The starting design is an antibody Fv for which modelling finds no settled position on its target, the small ribosomal subunit protein uS8.

Target: MFITDPISDMIVRIKNANQRKFKTVLIPYSNKKAKILEILLNEGYISSFVTKGEGKDKTLEVALKYKGNQSAIIDFKRISKPGLRVYAAANNLSSVLSGYGTVIISTSKGVMTEKQARKENVGGEVLAYIW

Starting design: VH: QVQLVQSGAEVKKPGASVKVSCKGSGYTFTDYYMHWVRQAPGQRLEWIGEIDSSDGLTKYNQKFKGRVTLTVDISASTAYMELSSLRSEDTAVYYCARREQRGGVIFEIWGQGTLVTVSS VL: DVVMTQSPLSLPVTPGEPASISCRSSQSLDLEFFPILVNWYLQKPGQSPQLLIYGVSIRDSGVPDRFSGSGSGTDFTLKISRVEAEDVGVYYCMQANALPRTFGQGTKVEIK

Computed backbone of the complex, before any changes:
């Protein structure tokens, strides 16, 4: 199968693994996916992740996090897609969220949260929303 | 166990100021937002504002902007709400509230409330 | 500001019967790309509010399954499938999609 949206593929793998209550999930490596996972770890959505393998076989092994029977991830949505990109200034995103969840933004200064983008005074492409 | 413990009841005259404290325990204070909500007798709950405990960045309900100041003391794990130029309609129970976990399953943990009475 | 309007404001119920509380927003809360952030709280007499439902339909931990939430757009509903004596108090809806966060007037549920 040809994967046209690797970030959507990662989101689907994580959501499916959570639904089945798996301990871990494997995701094909990319730098952008690794940066997104760093955000998920720092924001408390996953327990850990590690990179395994080399070259084209490089993978990300993600340890999923649960509170009782409930996943730490309630929902994880792809926002900007191939064919319909979404961009925002940092200040617009904080007013919508009102403290719920995390918006993940690709900026000229890297992949970061909406809080960090606001601090850095940068906008960017809105990759995903997690809560 | 996560707890928010608020300062005691206050009686104030019109035109005075009040500062209500909210001490958090059982969690990493700087990982969460603190919200403030009030409830006048027989009235609906009313959101006052929020503060990011890590950097002090605030958002206010514009109804209160200019009269309300939210602050934190990180070393004391304590948030403060100061309301100035008090009026009789500011008589209410004032609550602090925060999310149970940052980025996870969302729980609203509430303080016990602080009655502020404004009377001439 | 987004106004949240609850109906009814008073709801006397017979134990064991269903109850339904409506909450209507003054504007659509359907935001492209973001979830609807409507919460339901119960304030029992003499207590702080407690969270029942968040994100329209997700029960908070420890909330009995007789409570359910639903809705979209401007219309949101809290249902109690079989009311129990411990369910008395004032129920509030709240929206967090727009600033300021705003609450409904409250619905007082009491045993008749």
């Amino acid at each position: 199968m040809f994967i046209t949206d690797p970030i959507s593929d990662m989101i689907v793998r994580i959501k499916n693994a959570n639904q089945r209550k798996f301990k871990t999930v494997l995701i094909p490596y990319s730098n952008k996916k690794a940066k997104i996972l760093e955000i998920l770890l720092n924001e408390g959505y996953i327990s850990s992740f590690v990179t395994k393998g080399e070259g084209k076989d490089k993978t990300l092994e993600v340890a999923l996090k649960y509170k009782g029977n409930q996943s730490a991830i309630i929902d994880f949505k792809r926002i900007s897609k191939p064919g319909l990109r979404v961009y925002a200034a940092a200040n617009n995103l904080s007013s919508v969220l009102s403290g719920y969840g995390t918006v993940i933004i690709s900026t000229s200064k890297g992949v970061m949260t909406e809080k960090q983008a606001r601090k850095e005074n940068v906008g960017g492409e809105v990759l995903a929303y997690i809560w | 166990q996560v707890q928010l413990v608020q300062s005691g009841a206050e009686v104030k005259k019109p035109g005075a100021s009040v500062k209500v404290s909210c001490k958090g325990s059982g969690y990493t204070f700087t990982d969460y937002y603190m919200h403030w909500v009030r409830q006048a007798p027989g009235q609906r709950l009313e959101w006052i504002g929020e503060i990011d405990s890590s950097d002090g960045l605030t958002k206010y309900n514009q109804k209160f902007k200019g009269r309300v100041t939210l602050t934190v003391d990180i070393s004391a794990s304590t948030a403060y709400m100061e309301l100035s130029s008090l009026r009789s309609e500011d008589t209410a129970v004032y609550y602090c509230a925060r999310r149970e976990q940052r980025g996870g399953v969302i729980f609203e943990i509430w303080g016990q409330g602080t009655l502020v009475t404004v009377s001439s | 500001d987004v106004v949240m309007t609850q109906s009814p404001l008073s709801l006397p119920v017979t134990p064991g019967e269903p109850a339904s509380i409506s909450c209507r927003s003054s504007q659509s809360l359907d935001l492209e790309f973001f979830p609807i952030l409507v919460n339901w709280y119960l304030q029992k007499p003499g207590q702080s509010p407690q969270l029942l439902i968040y994100g329209v339909s997700i029960r908070d931990s420890g909330v009995p399954d007789r409570f359910s939430g639903s809705g979209s757009g401007t219309d949101f509903t809290l249902k109690i499938s079989r009311v129990e004596a411990e369910d008395v108090g004032v129920y509030y809806c709240m929206q967090a999609n727009a600033l300021p966060r705003t609450f409904g007037q409250g619905t007082k549920v009491e045993i008749k």

All structures and binding changes here are computed, not measured. H: and L: mark the binder's heavy and light chains, each numbered sequentially, and unprefixed residues belong to the target.

## Candidate 1

Q: How would H:Gly104 to Phe in CDR-H3 and L:Pro35 to Tyr in CDR-L1 change engagement? Neither original residue has reliable contacts.

A: They weaken predicted engagement. The binder remains unplaced, so contacts cannot explain why, and the starting design stays.

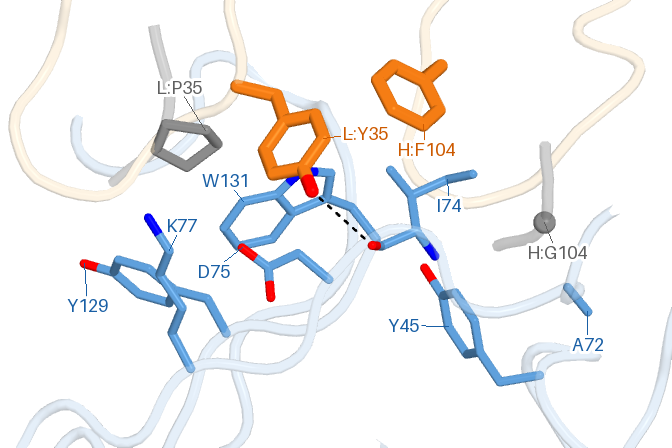
H:Gly104 to Phe and L:Pro35 to Tyr near Tyr45, Ala72 and Trp131, with old side chains gray, new ones orange and target residues blue. Dashes in these pictures mark polar contacts in a single prediction; the description keeps to bonds found in a majority of the models.

## Candidate 2

Q: H:Gln101 in CDR-H3 has no assignable partner. Does H:Gln101 to Arg make the better binder?

A: Yes, it is predicted far better and becomes the best design so far. The binder now has a defined position, with the arginine against Glu43. Opposite charges probably help anchor the loop, despite the positive Lys115 nearby.

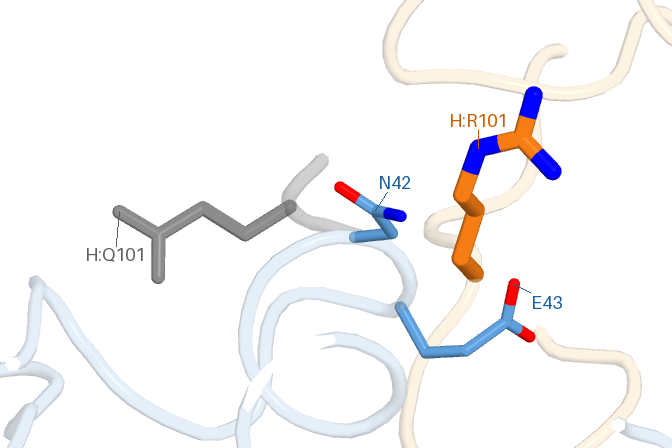
H:Gln101 to Arg beside Asn42 and Glu43, with the designs superimposed.

## Candidate 3

Q: Is H:Arg101 to Ser with L:Phe34 to Arg worth pursuing? H:Arg101 meets Glu43, while L:Phe34 in CDR-L1 lies against Leu97, Tyr100 and Tyr129.

A: No, predicted binding is far worse, and the binder loses its placement. Removing the arginine and putting charge on a hydrophobic patch could both contribute.

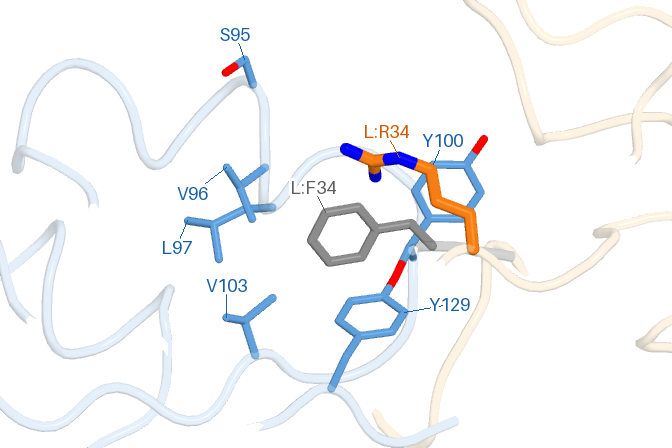
L:Phe34 to Arg near Leu97, Tyr100 and Tyr129.

## Candidate 4

Q: L:Leu37 in CDR-L1 contacts Tyr100 and Trp131, and L:Asp60 in CDR-L2 grazes Lys67. With both mutated to Phe, is binding better or worse than in the best design so far?

A: Worse; predicted binding drops. L:Phe37 also reaches Gly99 and Tyr129, while L:Phe60 finds no lasting partner. Tyr100 trades L:Leu31 and L:Phe34 for other binder neighbours, so the larger ring may disturb the fit there.

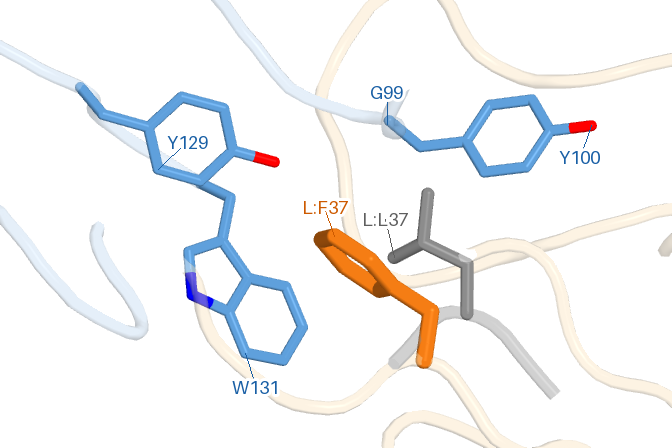
L:Leu37 to Phe among Gly99, Tyr100, Tyr129 and Trp131.

## Candidate 5

Q: H:Leu57 in CDR-H2 rests on Lys115. H:Arg102 in CDR-H3 hydrogen-bonds to Glu43, backbone to backbone, and touches Gly44, Tyr45 and Ala72 near the positive Lys67. How would mutating both to Trp change engagement?

A: Predicted engagement weakens greatly, leaving no dependable placement. The bulky rings may not fit.

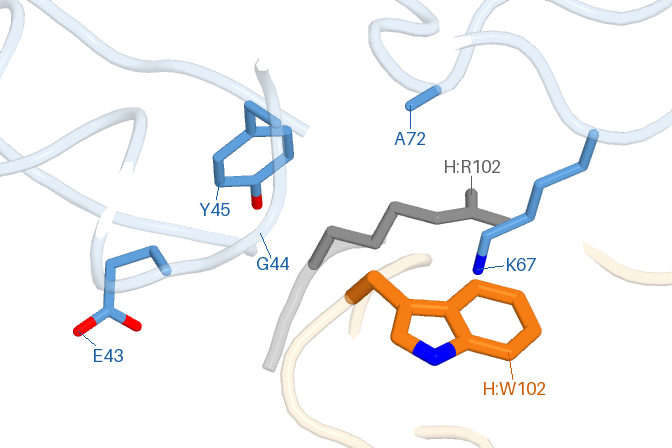
H:Arg102 to Trp near Glu43, Tyr45 and Lys67.

## Candidate 6

Q: Does H:Asp55 to Glu with H:Arg102 to Tyr make the better binder? The CDR-H2 aspartate forms salt bridges with Lys115 and Lys119, and the arginine holds Glu43's backbone.

A: No, it is predicted far worse, with no clear docking position. Aromatics may suit H:102 poorly, though neither Trp nor Tyr is tested alone.

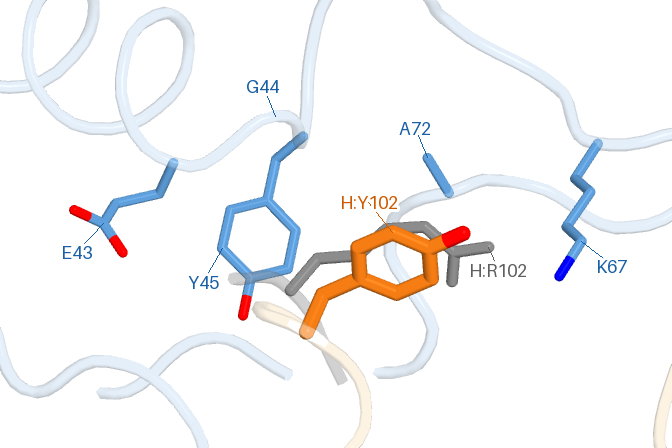
H:Arg102 to Tyr near Glu43, Gly44 and Ala72.

## Candidate 7

Q: Is H:Phe107 to Glu with L:Ala96 to Asp worth pursuing? The CDR-H3 phenylalanine has no regular target contact, and the CDR-L3 alanine just brushes Gly99.

A: Yes, predicted binding is better, and both mutations carry forward. L:Asp96 touches and hydrogen-bonds to Tyr100, while H:Glu107 stays unengaged. The binder shifts: H:Asp52 and H:Asp55 gain salt bridges to Arg118, and CDR-H2 loses some contact with Lys115. A carboxylate suits a tyrosine hydroxyl, but either mutation could drive the gain.

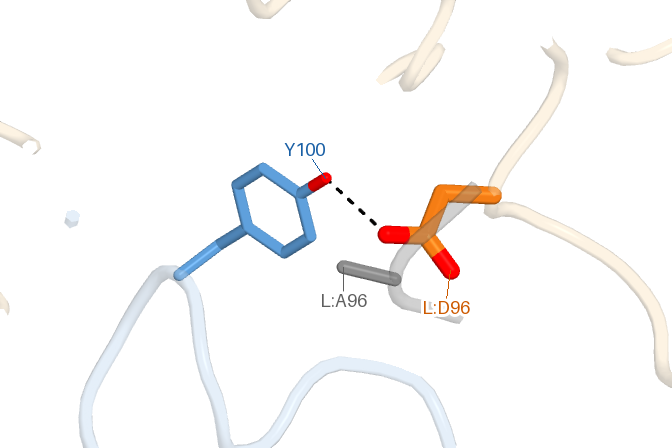
L:Ala96 to Asp beside Tyr100.

## Candidate 8

Q: Is binding better or worse with H:Gly56 to Asp and H:Ile106 to Leu? The CDR-H2 glycine has no consistent partner, and the CDR-H3 isoleucine leans on Tyr100.

A: Neither; it is predicted about the same, so the pair is not kept. H:Asp56 remains free and H:Leu106 still meets Tyr100, suggesting that a similar aliphatic side chain serves.

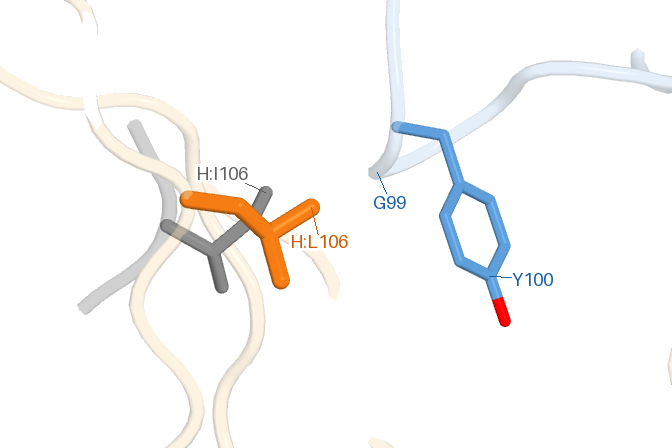
H:Ile106 to Leu beside Gly99 and Tyr100.

## Candidate 9

Q: L:Gly55 in CDR-L2 lightly touches Trp131. How would L:Gly55 to Trp change engagement?

A: This mutation alone sharply weakens predicted engagement, and the binder no longer settles. There is probably no room for an indole here.

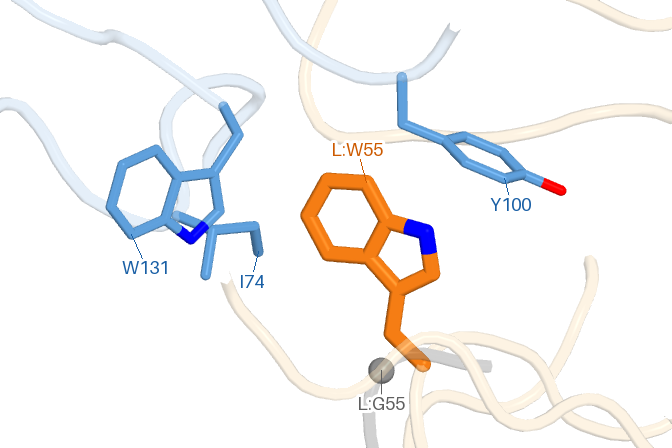
L:Gly55 to Trp near Ile74, Tyr100 and Trp131.

## Candidate 10

Q: H:Asp52 in CDR-H2 forms salt bridges with Lys115 and Arg118. Does H:Asp52 to Ser make the better binder?

A: No, it is predicted comparable, and the aspartate stays. Serine scarcely reaches Lys115, but that lysine gains a salt bridge from H:Asp31 and a hydrogen bond from H:Ser54, which may compensate.

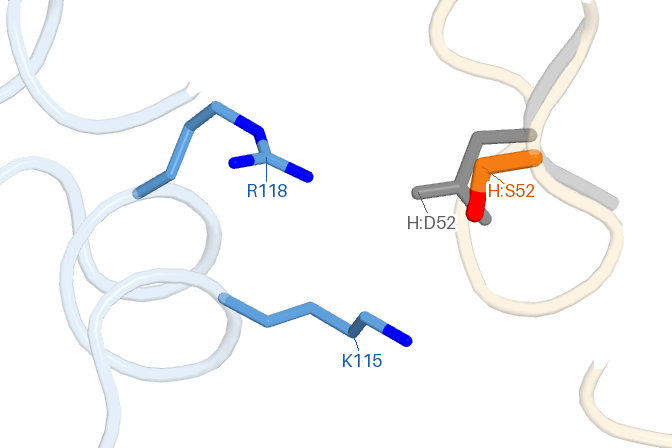
H:Asp52 to Ser beside Lys115 and Arg118.

## Candidate 11

Q: Is H:Leu57 to Lys with H:Gly103 to Ile worth pursuing? The leucine now rests on Arg118, and the CDR-H3 glycine shares a backbone hydrogen bond with Glu43.

A: No, predicted binding is far worse, without a reliable placement. Lysine may repel Arg118, and branched isoleucine may distort the loop.

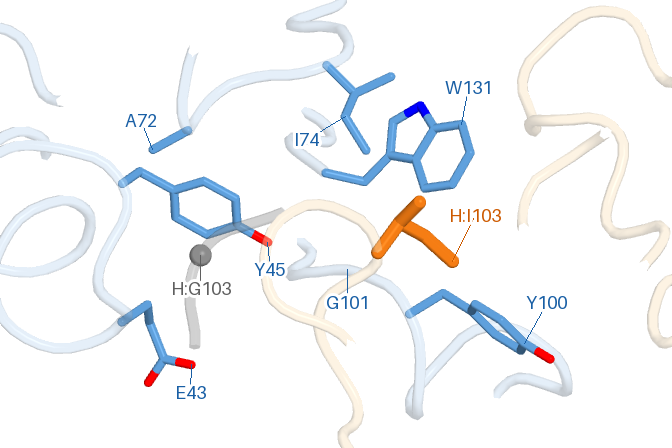
H:Gly103 to Ile, overlaid on the earlier design's pose, near Glu43, Tyr45 and Tyr100.

## Candidate 12

Q: Is binding better or worse with H:Gly103 to Leu and L:Pro35 to Tyr? The glycine bonds to Glu43's backbone, and the proline sits against Tyr129 and Trp131.

A: Far worse; predicted binding drops and no clear arrangement emerges. Both mutations add bulk at close contacts, so either could cause crowding.

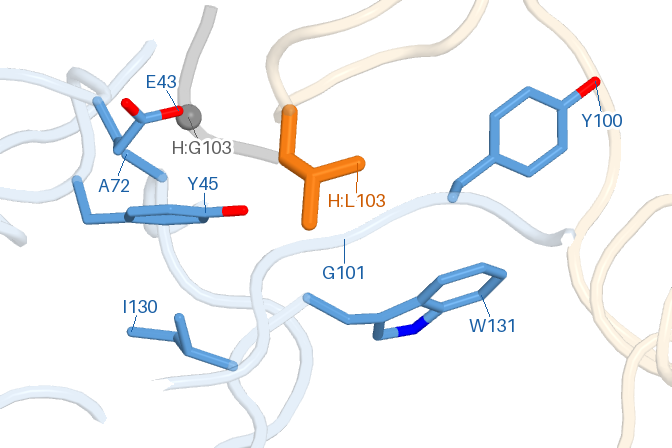
H:Gly103 to Leu near Glu43, Tyr45 and Trp131.

## Candidate 13

Q: How would H:Val105 to Trp and L:Phe34 to Pro change engagement? The CDR-H3 valine only skims Lys67, while the phenylalanine contacts Leu97 and Tyr129.

A: They strengthen predicted engagement, and both carry forward. H:Trp105 spreads across Lys65, Tyr66, Lys67, Gln70, Ser71 and Ala72, hydrogen-bonding to Ser71's backbone. L:Pro34 hardly meets Leu97, but L:Phe33 gains Tyr129 and Trp131. Covering the target loop plausibly helps, though the light-chain rearrangement may share the credit.

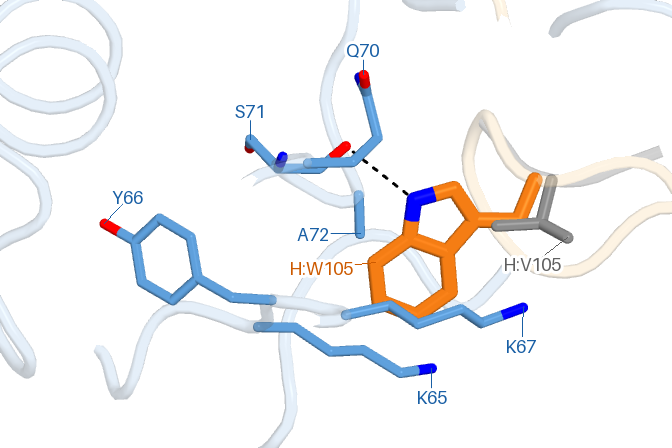
H:Val105 to Trp beside Lys65, Tyr66, Lys67 and Ser71.

## Candidate 14

Q: H:Trp105 covers that loop and bonds to Ser71. Does H:Trp105 to Phe make the better binder?

A: No, it is predicted comparable, and tryptophan stays. Phenylalanine loses Lys65 and the hydrogen bond but keeps the other loop contacts, suggesting that ring packing matters more.

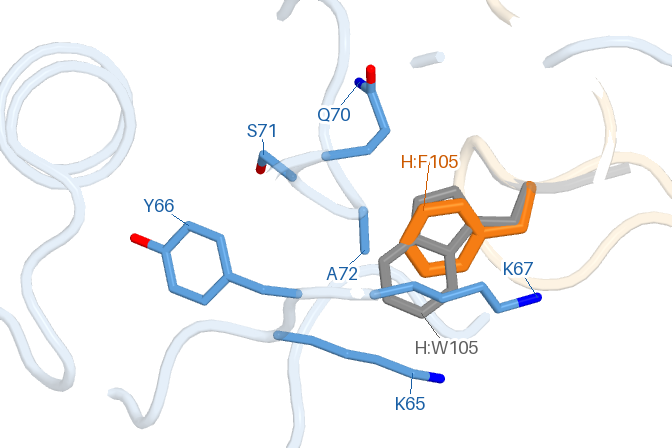
H:Trp105 to Phe beside Tyr66, Lys67 and Ser71.

## Candidate 15

Q: Is H:Arg101 to Tyr with H:Ile106 to Trp worth pursuing? Both original residues touch Tyr100. The arginine also meets Gly101, forms a salt bridge with Glu43 and hydrogen-bonds to Tyr45 and Thr102.

A: No, predicted binding is far worse. Both new rings contact only Tyr100, which probably cannot make up for the arginine's polar network.

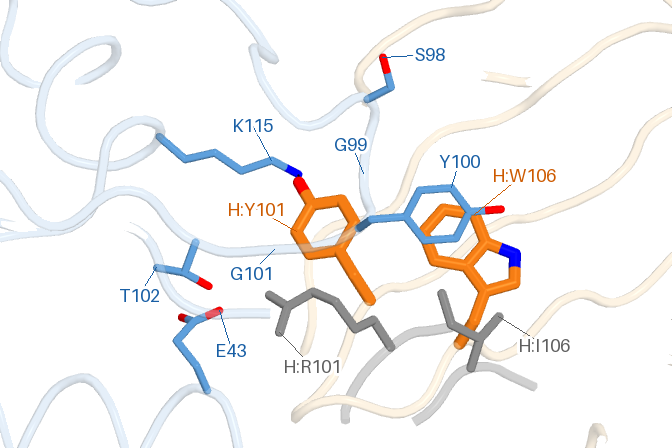
H:Arg101 to Tyr and H:Ile106 to Trp near Glu43, Tyr100 and Thr102.

## Candidate 16

Q: Is binding better or worse with H:Arg99 to Leu and H:Arg101 to Tyr? H:Arg99 in CDR-H3 touches and hydrogen-bonds to Tyr100, while H:Arg101 links Glu43, Tyr45 and Thr102.

A: Far worse, by prediction. H:Leu99 disengages, H:Tyr101 merely lies against Gly99 and Tyr100, and L:Asp96 loses its hydrogen bond. Lost polar contacts again seem responsible, though neither mutation is isolated.

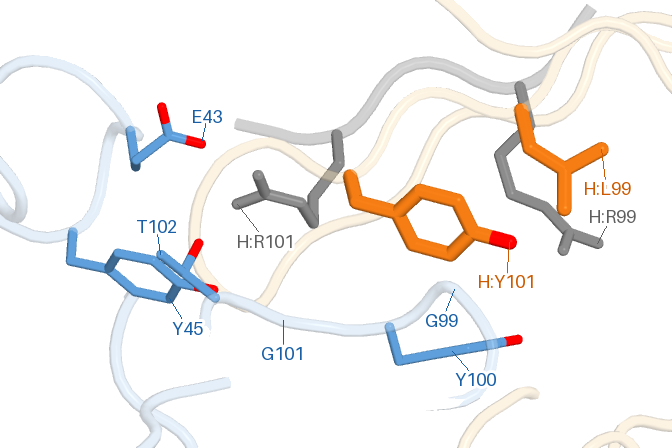
H:Arg99 to Leu and H:Arg101 to Tyr near Glu43, Tyr45 and Tyr100.

## Candidate 17

Q: How would H:Gly103 to Ile and L:Phe33 to Val change engagement? The glycine bonds to Glu43's backbone, and the CDR-L1 phenylalanine covers Lys77, Ile79, Tyr129 and Trp131.

A: They greatly weaken predicted engagement. H:Ile103 touches Gly44 but lacks the backbone bond, and L:Val33 no longer reaches Ile79. Every candidate replacing H:Gly103 fares far worse, suggesting a need for glycine, although each carries another mutation.

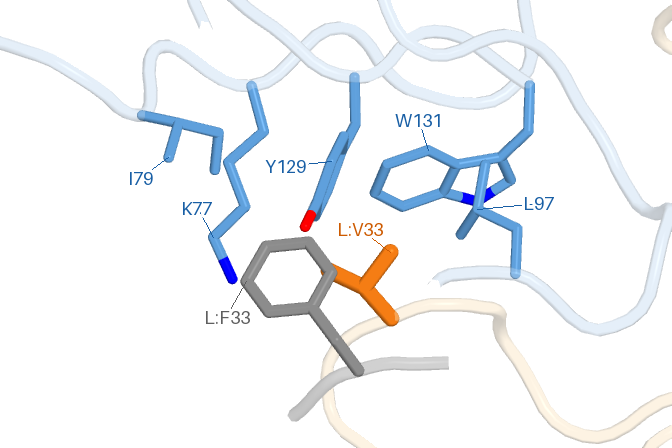
L:Phe33 to Val near Lys77, Ile79, Tyr129 and Trp131.

## What the target wants

The best design overall is candidate 13, predicted to bind far better than the start and with a confidently modelled interface. It carries H:Gln101 to Arg, H:Val105 to Trp, H:Phe107 to Glu, L:Phe34 to Pro and L:Ala96 to Asp.

Final design: VH: QVQLVQSGAEVKKPGASVKVSCKGSGYTFTDYYMHWVRQAPGQRLEWIGEIDSSDGLTKYNQKFKGRVTLTVDISASTAYMELSSLRSEDTAVYYCARRERRGGWIEEIWGQGTLVTVSS VL: DVVMTQSPLSLPVTPGEPASISCRSSQSLDLEFPPILVNWYLQKPGQSPQLLIYGVSIRDSGVPDRFSGSGSGTDFTLKISRVEAEDVGVYYCMQDNALPRTFGQGTKVEIK

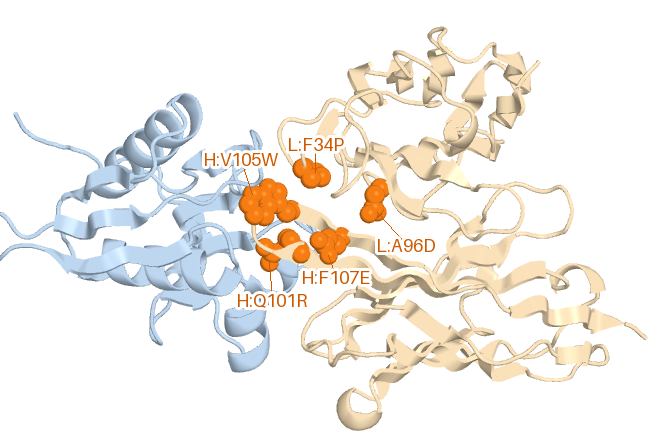
The whole final complex, with the target pale blue, the binder pale orange and side chains that differ from the start as orange spheres.

The predictions most clearly favor arginine at H:101, which engages Glu43, Tyr45 and Thr102. Nearby, they favor glycines at H:103 and H:104, whose backbones bond to Glu43 and Ala72, and an aromatic ring, Trp or Phe, at H:105 against the loop around Lys67.

Tyr100 is best surrounded by hydrogen-bonding partners, H:Arg99 and L:Asp96, and aliphatic side chains at H:106 and L:37. L:Phe33 and L:Pro35 supply hydrophobic cover around Trp131. Acidic CDR-H2 residues complement Lys115 and Arg118, although H:Asp52 appears replaceable.

The predictions disfavor tryptophan at L:55. On the less direct evidence of paired mutations, they also disfavor replacing H:Arg101, placing aromatics at H:102 or L:35, and enlarging the CDR-H3 glycines.